Interviewer: The target is a C-type lectin-like protein from Hemiscylliidae: MARRYCPSGFIYFGYCYKFVLEKKTWIDAELHCQHLSPGGHLASLHGMEQNNVLAEMIRNSQNKCAPIWIGLNDVHKEGTFQWSDGSASDFMYWMKGEPNNLDGTEHCGQILFENSVQWNDARCSSPLCFLCSYKLPSPCCE

The starting binder is a nanobody: EVQLVESGGGVVQPGGSLRLSCVASRIPLSYFNMAWYRQTPGNQRDWLATILLFDRTVYADSVKGRFTVSRDNAKNTVYLQMNSLRPEDTALYYCRDPTYGYWGQGTLVTVSS

This is the structural model for those sequences.
Amino acid sequence: MARRYCPSGFIYFGYCYKFVLEKKTWIDAELHCQHLSPGGHLASLHGMEQNNVLAEMIRNSQNKCAPIWIGLNDVHKEGTFQWSDGSASDFMYWMKGEPNNLDGTEHCGQILFENSVQWNDARCSSPLCFLCSYKLPSPCCE
Amino acid sequence: EVQLVESGGGVVQPGGSLRLSCVASRIPLSYFNMAWYRQTPGNQRDWLATILLFDRTVYADSVKGRFTVSRDNAKNTVYLQMNSLRPEDTALYYCRDPTYGYWGQGTLVTVSS
Repeated sequence: MARRYCPSGFIYFGYCYKFVLEKKTWIDAELHCQHLSPGGHLASLHGMEQNNVLAEMIRNSQNKCAPIWIGLNDVHKEGTFQWSDGSASDFMYWMKGEPNNLDGTEHCGQILFENSVQWNDARCSSPLCFLCSYKLPSPCCE
Repeated sequence: EVQLVESGGGVVQPGGSLRLSCVASRIPLSYFNMAWYRQTPGNQRDWLATILLFDRTVYADSVKGRFTVSRDNAKNTVYLQMNSLRPEDTALYYCRDPTYGYWGQGTLVTVSS
């Protein structure tokens, strides 16, 4: 059972997800996630199921700490968003009018938890709570 | 091994209703999240709804307000109540255990005049 590799987190389709109730800048949050486990990163999102199920999973615990950081960022090239874990940008769920790149500084992706679980871009230096993920070992072999 | 068996599919007119069932064997459903998907020929399976522990539910926008997922732990069964059916709801419907990834065989729903 993969539960022992995901203490205090929740498991969805081979990943462990951990919500961290500590406010950090995007870069410090990403470093935190990398130190949780080999291959750890801020979470990437690749479809409506994952986006909405993960949002529901953390809603009960974290309705007092929103918005939250996810792995989306344009640090390498302003206006071009990528996932910090290197996964494909194959799904977009921006709030209408986003990303808007206010101030022309580095922007990072956050999930809003007001009335939707859509994404917004925000200044990466803002301290927010965040969602980490890492891939679990194969269930066959330990 | 978990075995999942869907049933309750059939032919129904637009605007009609059907209730699908997913019966699990060998493991109590009370310990698992369960999800419903559907597939049309030549397309990927589309996620419809997930029922989480303590009966929290999450729905895809395309079915929210029309479909309801529920669970009866005494019968080890998850249900998908489908109302206000449309021709575009015609598909093979599957339940799945997102933890282990087991699929059932599917049950066919056809919505036509």

Where do they meet?

Designer: The binder's CDR2 loop and framework cover a target helix bearing Glu49, Asn52, Val53, Glu56 and Met57, while CDR3 meets target Tyr12 and Phe13. Numbering is sequential along each chain, without an antibody scheme. Every structure and binding verdict here comes from computation, not measurement. Each step modifies the best design so far, the baseline.

Interviewer: What does the binder replacement L52Y do?

Designer: Leu52, in CDR2, rests against target Glu56 and Met57. Tyrosine is predicted to impair binding severely. No reliable pose emerges, but its ring may be too bulky beside the helix.

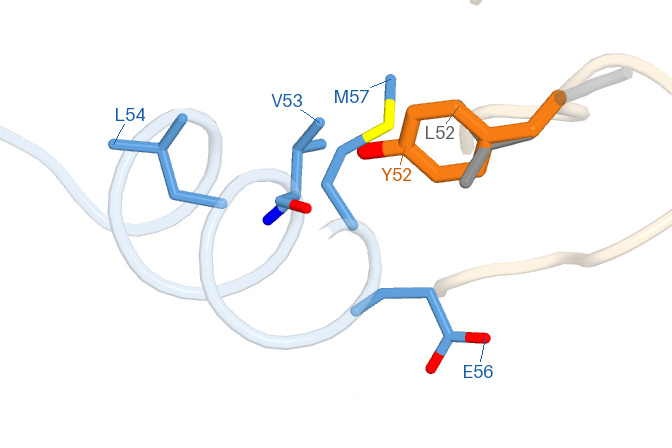
L52Y overlaid on the baseline pose, with the old side chain gray, the new one orange, and target Val53, Leu54, Glu56 and Met57 blue. The close-ups each come from a single predicted structure, whose polar contacts are dashed; a bond that most other predictions lack is treated as absent in the text.

Interviewer: And a smaller residue, L52A?

Designer: This trims the same leucine to a methyl group. The design is far less likely to bind, by the model. Its placement is uncertain; alanine probably cannot reach target Met57.

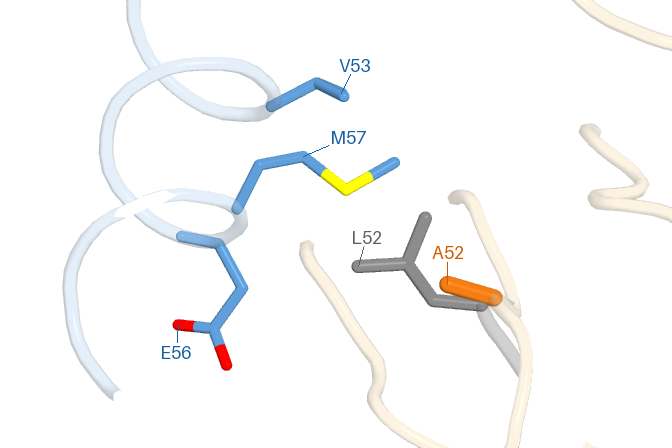
L52A overlaid near target Val53, Glu56 and Met57.

Interviewer: What about T50M?

Designer: Binder Thr50, also in CDR2, touches target Val53. Methionine is predicted to impair binding greatly. There is no dependable pose, though a long side chain could crowd the helix.

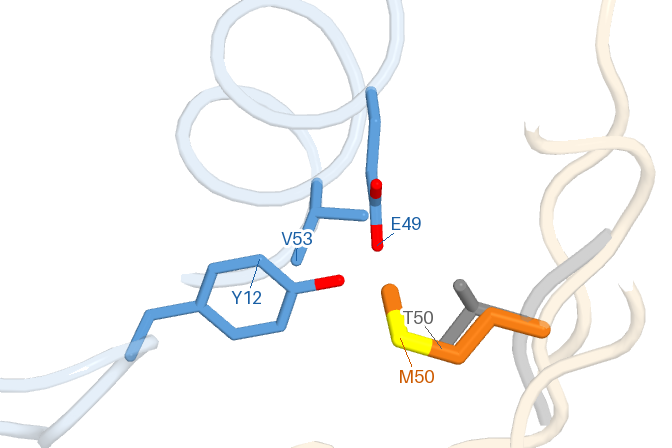
T50M overlaid near target Tyr12, Glu49 and Val53.

Interviewer: How does L52K fare?

Designer: Lysine replaces the leucine lying against target Glu56 and Met57. By the model, binding becomes much less likely, with no settled pose. Lysine could pair with the glutamate, but partly burying its charge may cost more than that returns.

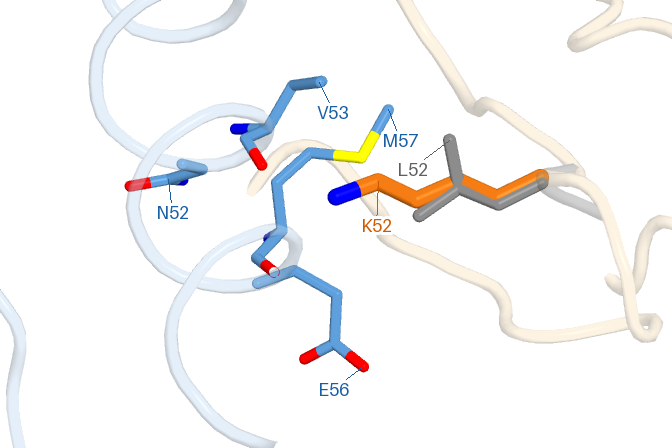
L52K overlaid near target Asn52, Val53, Glu56 and Met57.

Interviewer: Suppose L52I, Y59D and Y100D come together?

Designer: Besides that leucine, they alter binder Tyr59, which has no lasting target contact, and CDR3's Tyr100, which grazes target Met1. The set is predicted to impair binding sharply. With three replacements and no trustworthy pose, none can be singled out.

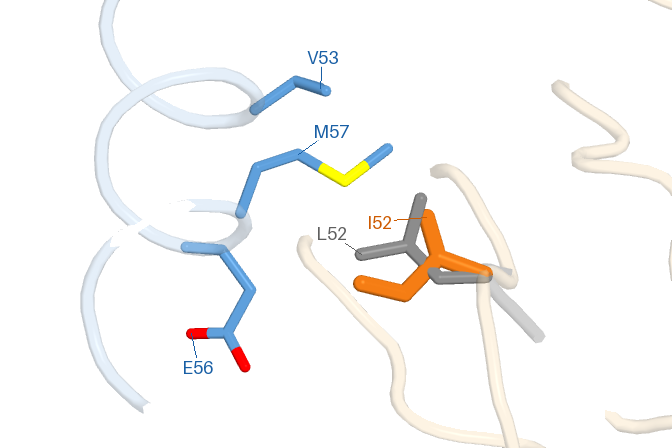
L52I overlaid near target Val53, Glu56 and Met57.

Interviewer: What happens with P98A?

Designer: Pro98, in CDR3, sits against target Tyr12 and Phe13. Alanine is predicted to improve binding and enters the baseline. It keeps both contacts and adds a backbone-to-backbone hydrogen bond with Phe13. Alanine has the amide hydrogen that proline lacks and allows more backbone freedom, which likely explains the gain.

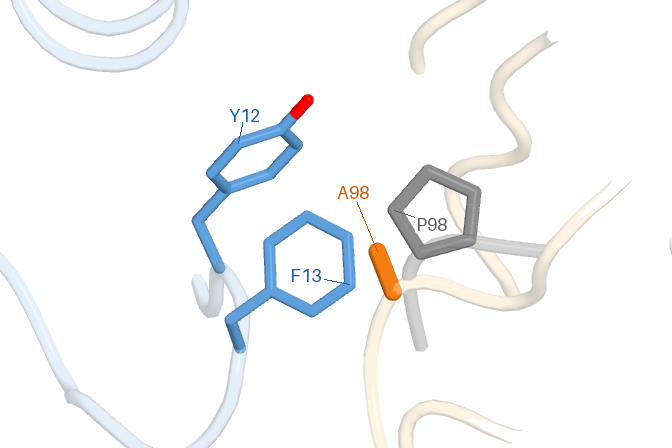
P98A with target Tyr12 and Phe13.

Interviewer: And N33I with A98L and G101D?

Designer: Asn33, in CDR1, hydrogen-bonds to target Ile11's backbone and touches target Tyr12. Binder Ala98 has the contacts just described, and binder Gly101 brushes target Phe13. This variant is much less likely to bind, by the model, and cannot be placed reliably. A lost hydrogen bond or crowding by leucine could contribute.

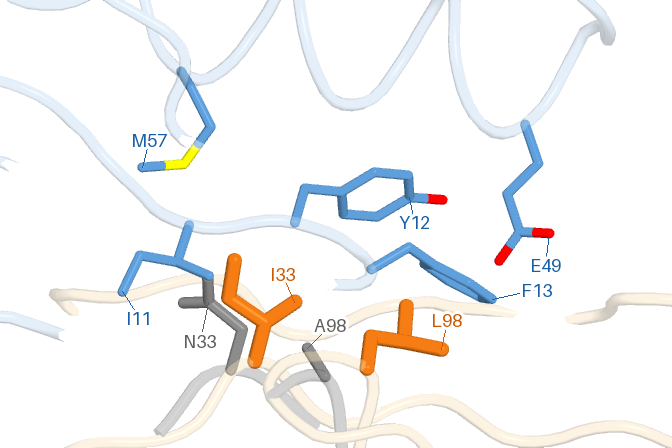
A98L and N33I with target Ile11, Tyr12, Phe13, Glu49 and Met57.

Interviewer: What does V58L do?

Designer: Val58, in CDR2, meets target Asn52, Val53 and Glu56. Leucine is predicted to impair binding heavily. It touches the same residues, and binder Tyr100 gains contact with target Ala2, so the contacts don't explain the loss.

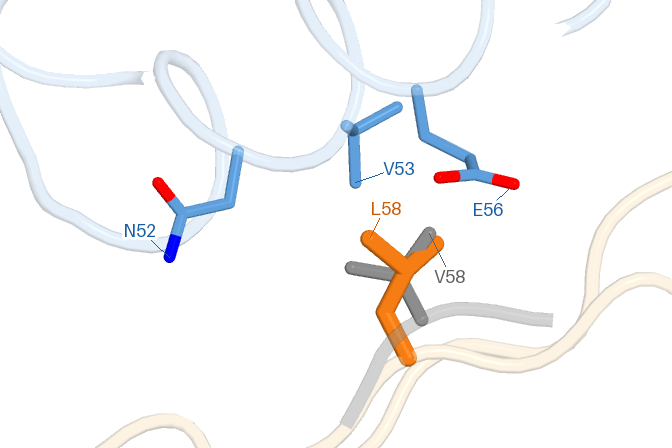
V58L with target Asn52, Val53 and Glu56.

Interviewer: How about Y100F?

Designer: In the baseline, binder Tyr100 leans on target Pro139. Removing its hydroxyl leaves predicted binding about the same, so tyrosine stays. Phenylalanine makes no persistent contact, suggesting that touching Pro139 matters little.

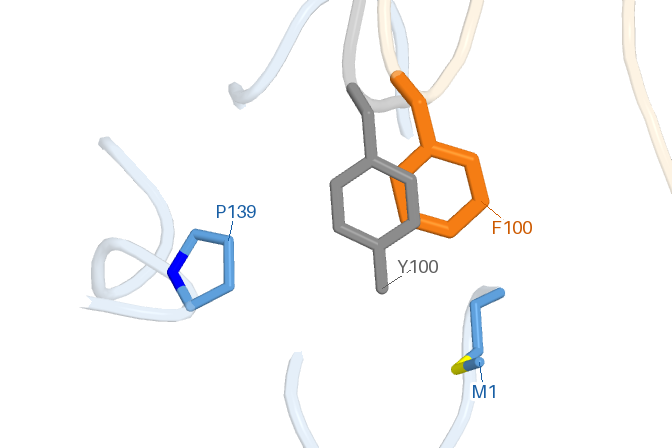
Y100F with target Met1 and Pro139.

Interviewer: And a step combining L52I, T99S and Y100F?

Designer: Binder Leu52 contacts target Glu56 and Met57, binder Thr99 skims target Ile11 and Gly14, and the tyrosine meets target Pro139. By the model, the combination is far less likely to bind. No clear pose results. Y100F alone is neutral, which points toward the other replacements or their combined effect.

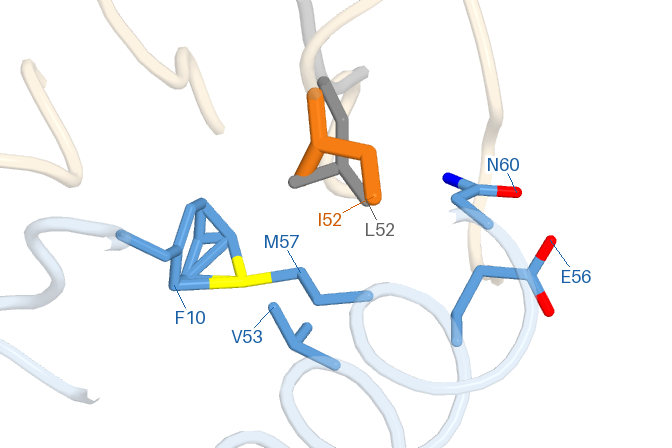
L52I with target Phe10, Val53, Glu56, Met57 and Asn60.

Interviewer: What comes of T57S?

Designer: Thr57, in CDR2, only brushes target Glu56. Predicted binding is essentially unchanged, and the baseline keeps threonine. Serine has no lasting contact, so the missing methyl group probably does little at the interface.

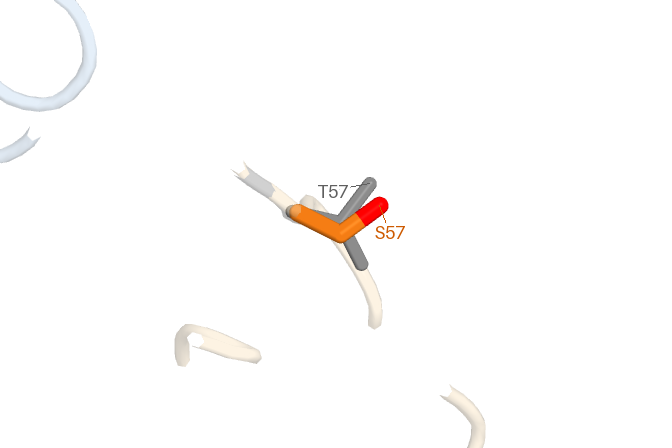
T57S, with no target residue close enough to draw.

Interviewer: And D97I?

Designer: Asp97, in CDR3, makes only glancing contact with target Phe13. Isoleucine is predicted to impair binding severely, leaving the pose uncertain. So faint a contact doesn't explain that; perhaps the aspartate helps shape the loop.

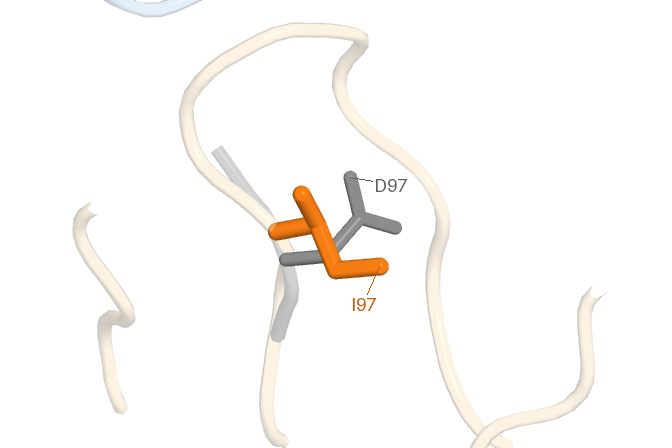
D97I, with no target residue close enough to draw.

Interviewer: What about S30E, L52I and F54K?

Designer: Neither Ser30 in CDR1 nor Phe54 in CDR2 holds a target contact, while binder Leu52 lies against target Glu56 and Met57. The design is more likely to bind, by the model, and all three replacements join the baseline. Ile52 keeps leucine's partners, and Glu30 and Lys54 have no lasting ones. Binder Thr99 now rests on target Ile11 and bonds backbone to backbone with target Phe13, while binder Tyr100 reaches target Ala2. The binder may sit more snugly, but no single replacement earns the credit, and L52I also appears in two unfavorable sets.

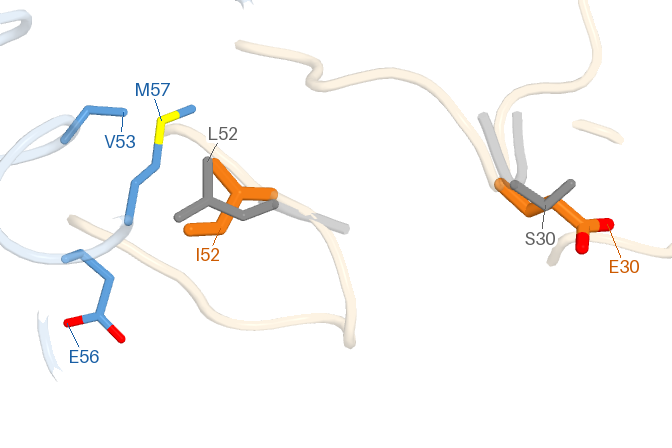
L52I and S30E with target Val53, Glu56 and Met57.

Interviewer: How do T50L, I52F and A98L fare?

Designer: Binder Thr50 now hydrogen-bonds to target Tyr12 and touches target Val53. Binder Ile52 meets the helix, and binder Ala98 meets target Tyr12 and Phe13. Enlarging all three is predicted to impair binding greatly. No convincing pose remains; crowding and the loss of threonine's hydroxyl are plausible causes.

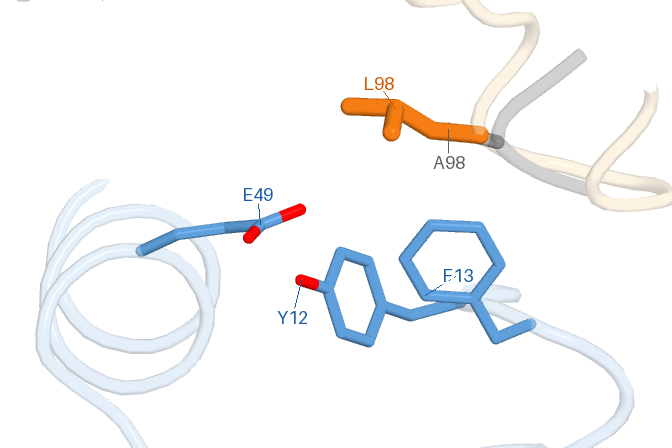
A98L with target Tyr12, Phe13 and Glu49.

Interviewer: And N33S, I52F and Y100W?

Designer: Binder Asn33 engages target Ile11 and Tyr12, the isoleucine touches target Glu56 and Met57, and the tyrosine touches target Ala2 and Pro139. Binding is far less likely, by the model, and the pose is unresolved. The bigger side chains may not fit, or serine may be too short for asparagine's hydrogen bond.

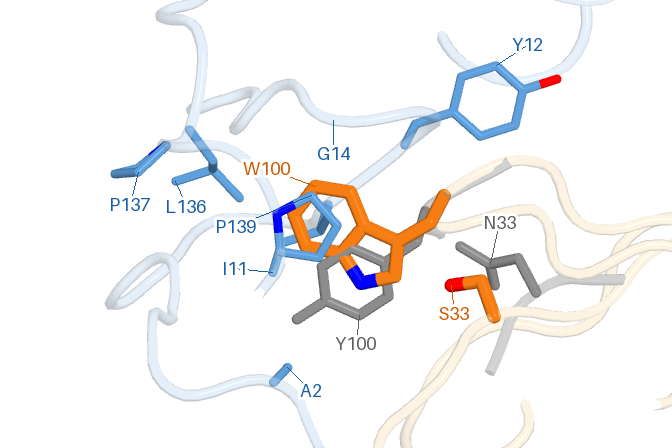
Y100W and N33S with target Ala2, Ile11, Tyr12, Gly14, Leu136, Pro137 and Pro139.

Interviewer: What does R96N do?

Designer: Arg96, in CDR3, lies against target Phe13. Asparagine is predicted to impair binding sharply. It still touches Phe13, but binder Asn33 and Thr50 lose contact with target Tyr12, including Thr50's hydrogen bond. Arginine may therefore help hold the wider interface in position.

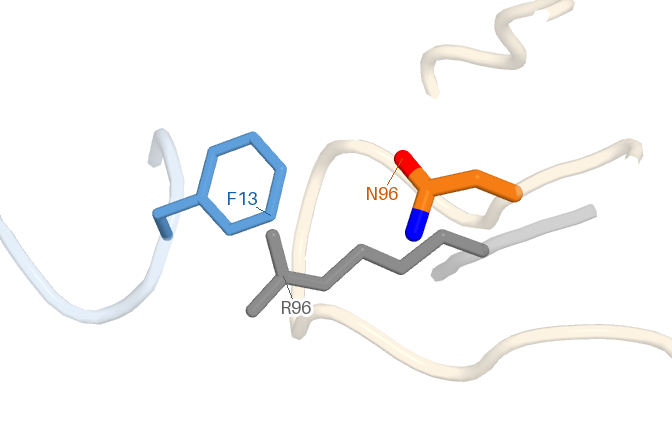
R96N with target Phe13.

Interviewer: What about L29E?

Designer: Leu29, in CDR1, has no persistent target contact. Glutamate is predicted to improve binding and is carried forward. It has none either, but binder Ile52 gains target Phe10, and target Asn60 now touches binder Arg56 and hydrogen-bonds to binder Leu53's backbone. Arg56 loses its hydrogen bond to target Glu56's backbone. The effect seems indirect, and the contacts don't show how it arises.

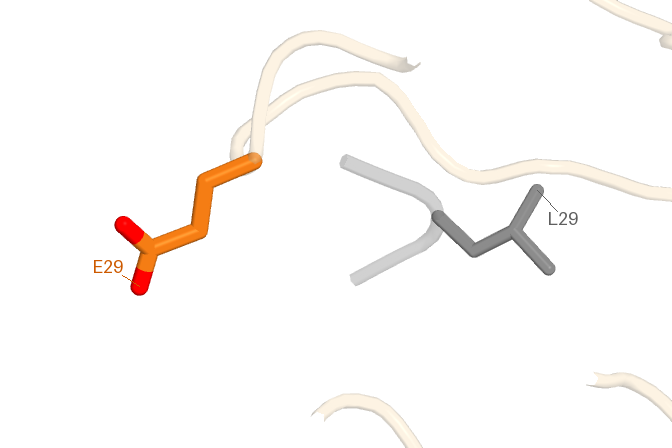
L29E, with the old binder overlaid on the new pose and no target residue close enough to draw.

Interviewer: Which design is best overall?

Designer: The one carrying L29E, S30E, L52I, F54K and P98A: EVQLVESGGGVVQPGGSLRLSCVASRIPEEYFNMAWYRQTPGNQRDWLATIILKDRTVYADSVKGRFTVSRDNAKNTVYLQMNSLRPEDTALYYCRDATYGYWGQGTLVTVSS

By the model, it is far more likely to bind than the starting nanobody, and its interface is predicted with confidence.

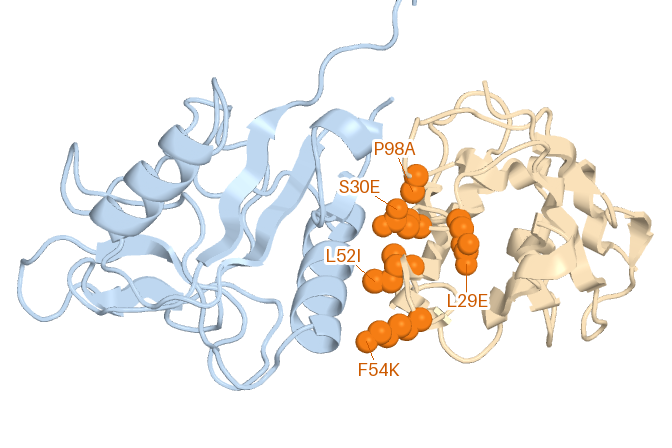
The final complex, with the target pale blue, the binder pale orange and the changed side chains as orange spheres.

Interviewer: What does this target want from a binder?

Designer: The predictions favor a close fit on two patches. Around target Ile11, Tyr12 and Phe13, they favor a small residue at binder position 98 whose backbone can hydrogen-bond, along with the binder's hydrogen-bonding Asn33 and Thr50, and its Arg96 and Asp97 left intact.

Along the helix, they favor a medium, branched hydrophobic residue at binder position 52, leucine or, in the right company, isoleucine, and a compact valine at 58. Binder Arg56 forms a salt bridge with target Glu56, and framework Tyr37 and Trp47 meet target Glu49, though no step tests these three. Charged residues at binder positions 29, 30 and 54 accompany predicted gains without lasting target contact, with only Glu29 tested alone.

The predictions disfavor tyrosine, alanine or lysine at binder position 52 and longer side chains at 50 or 58. Phenylalanine at 52 and leucine at 98 also look risky, although both appear only in combinations.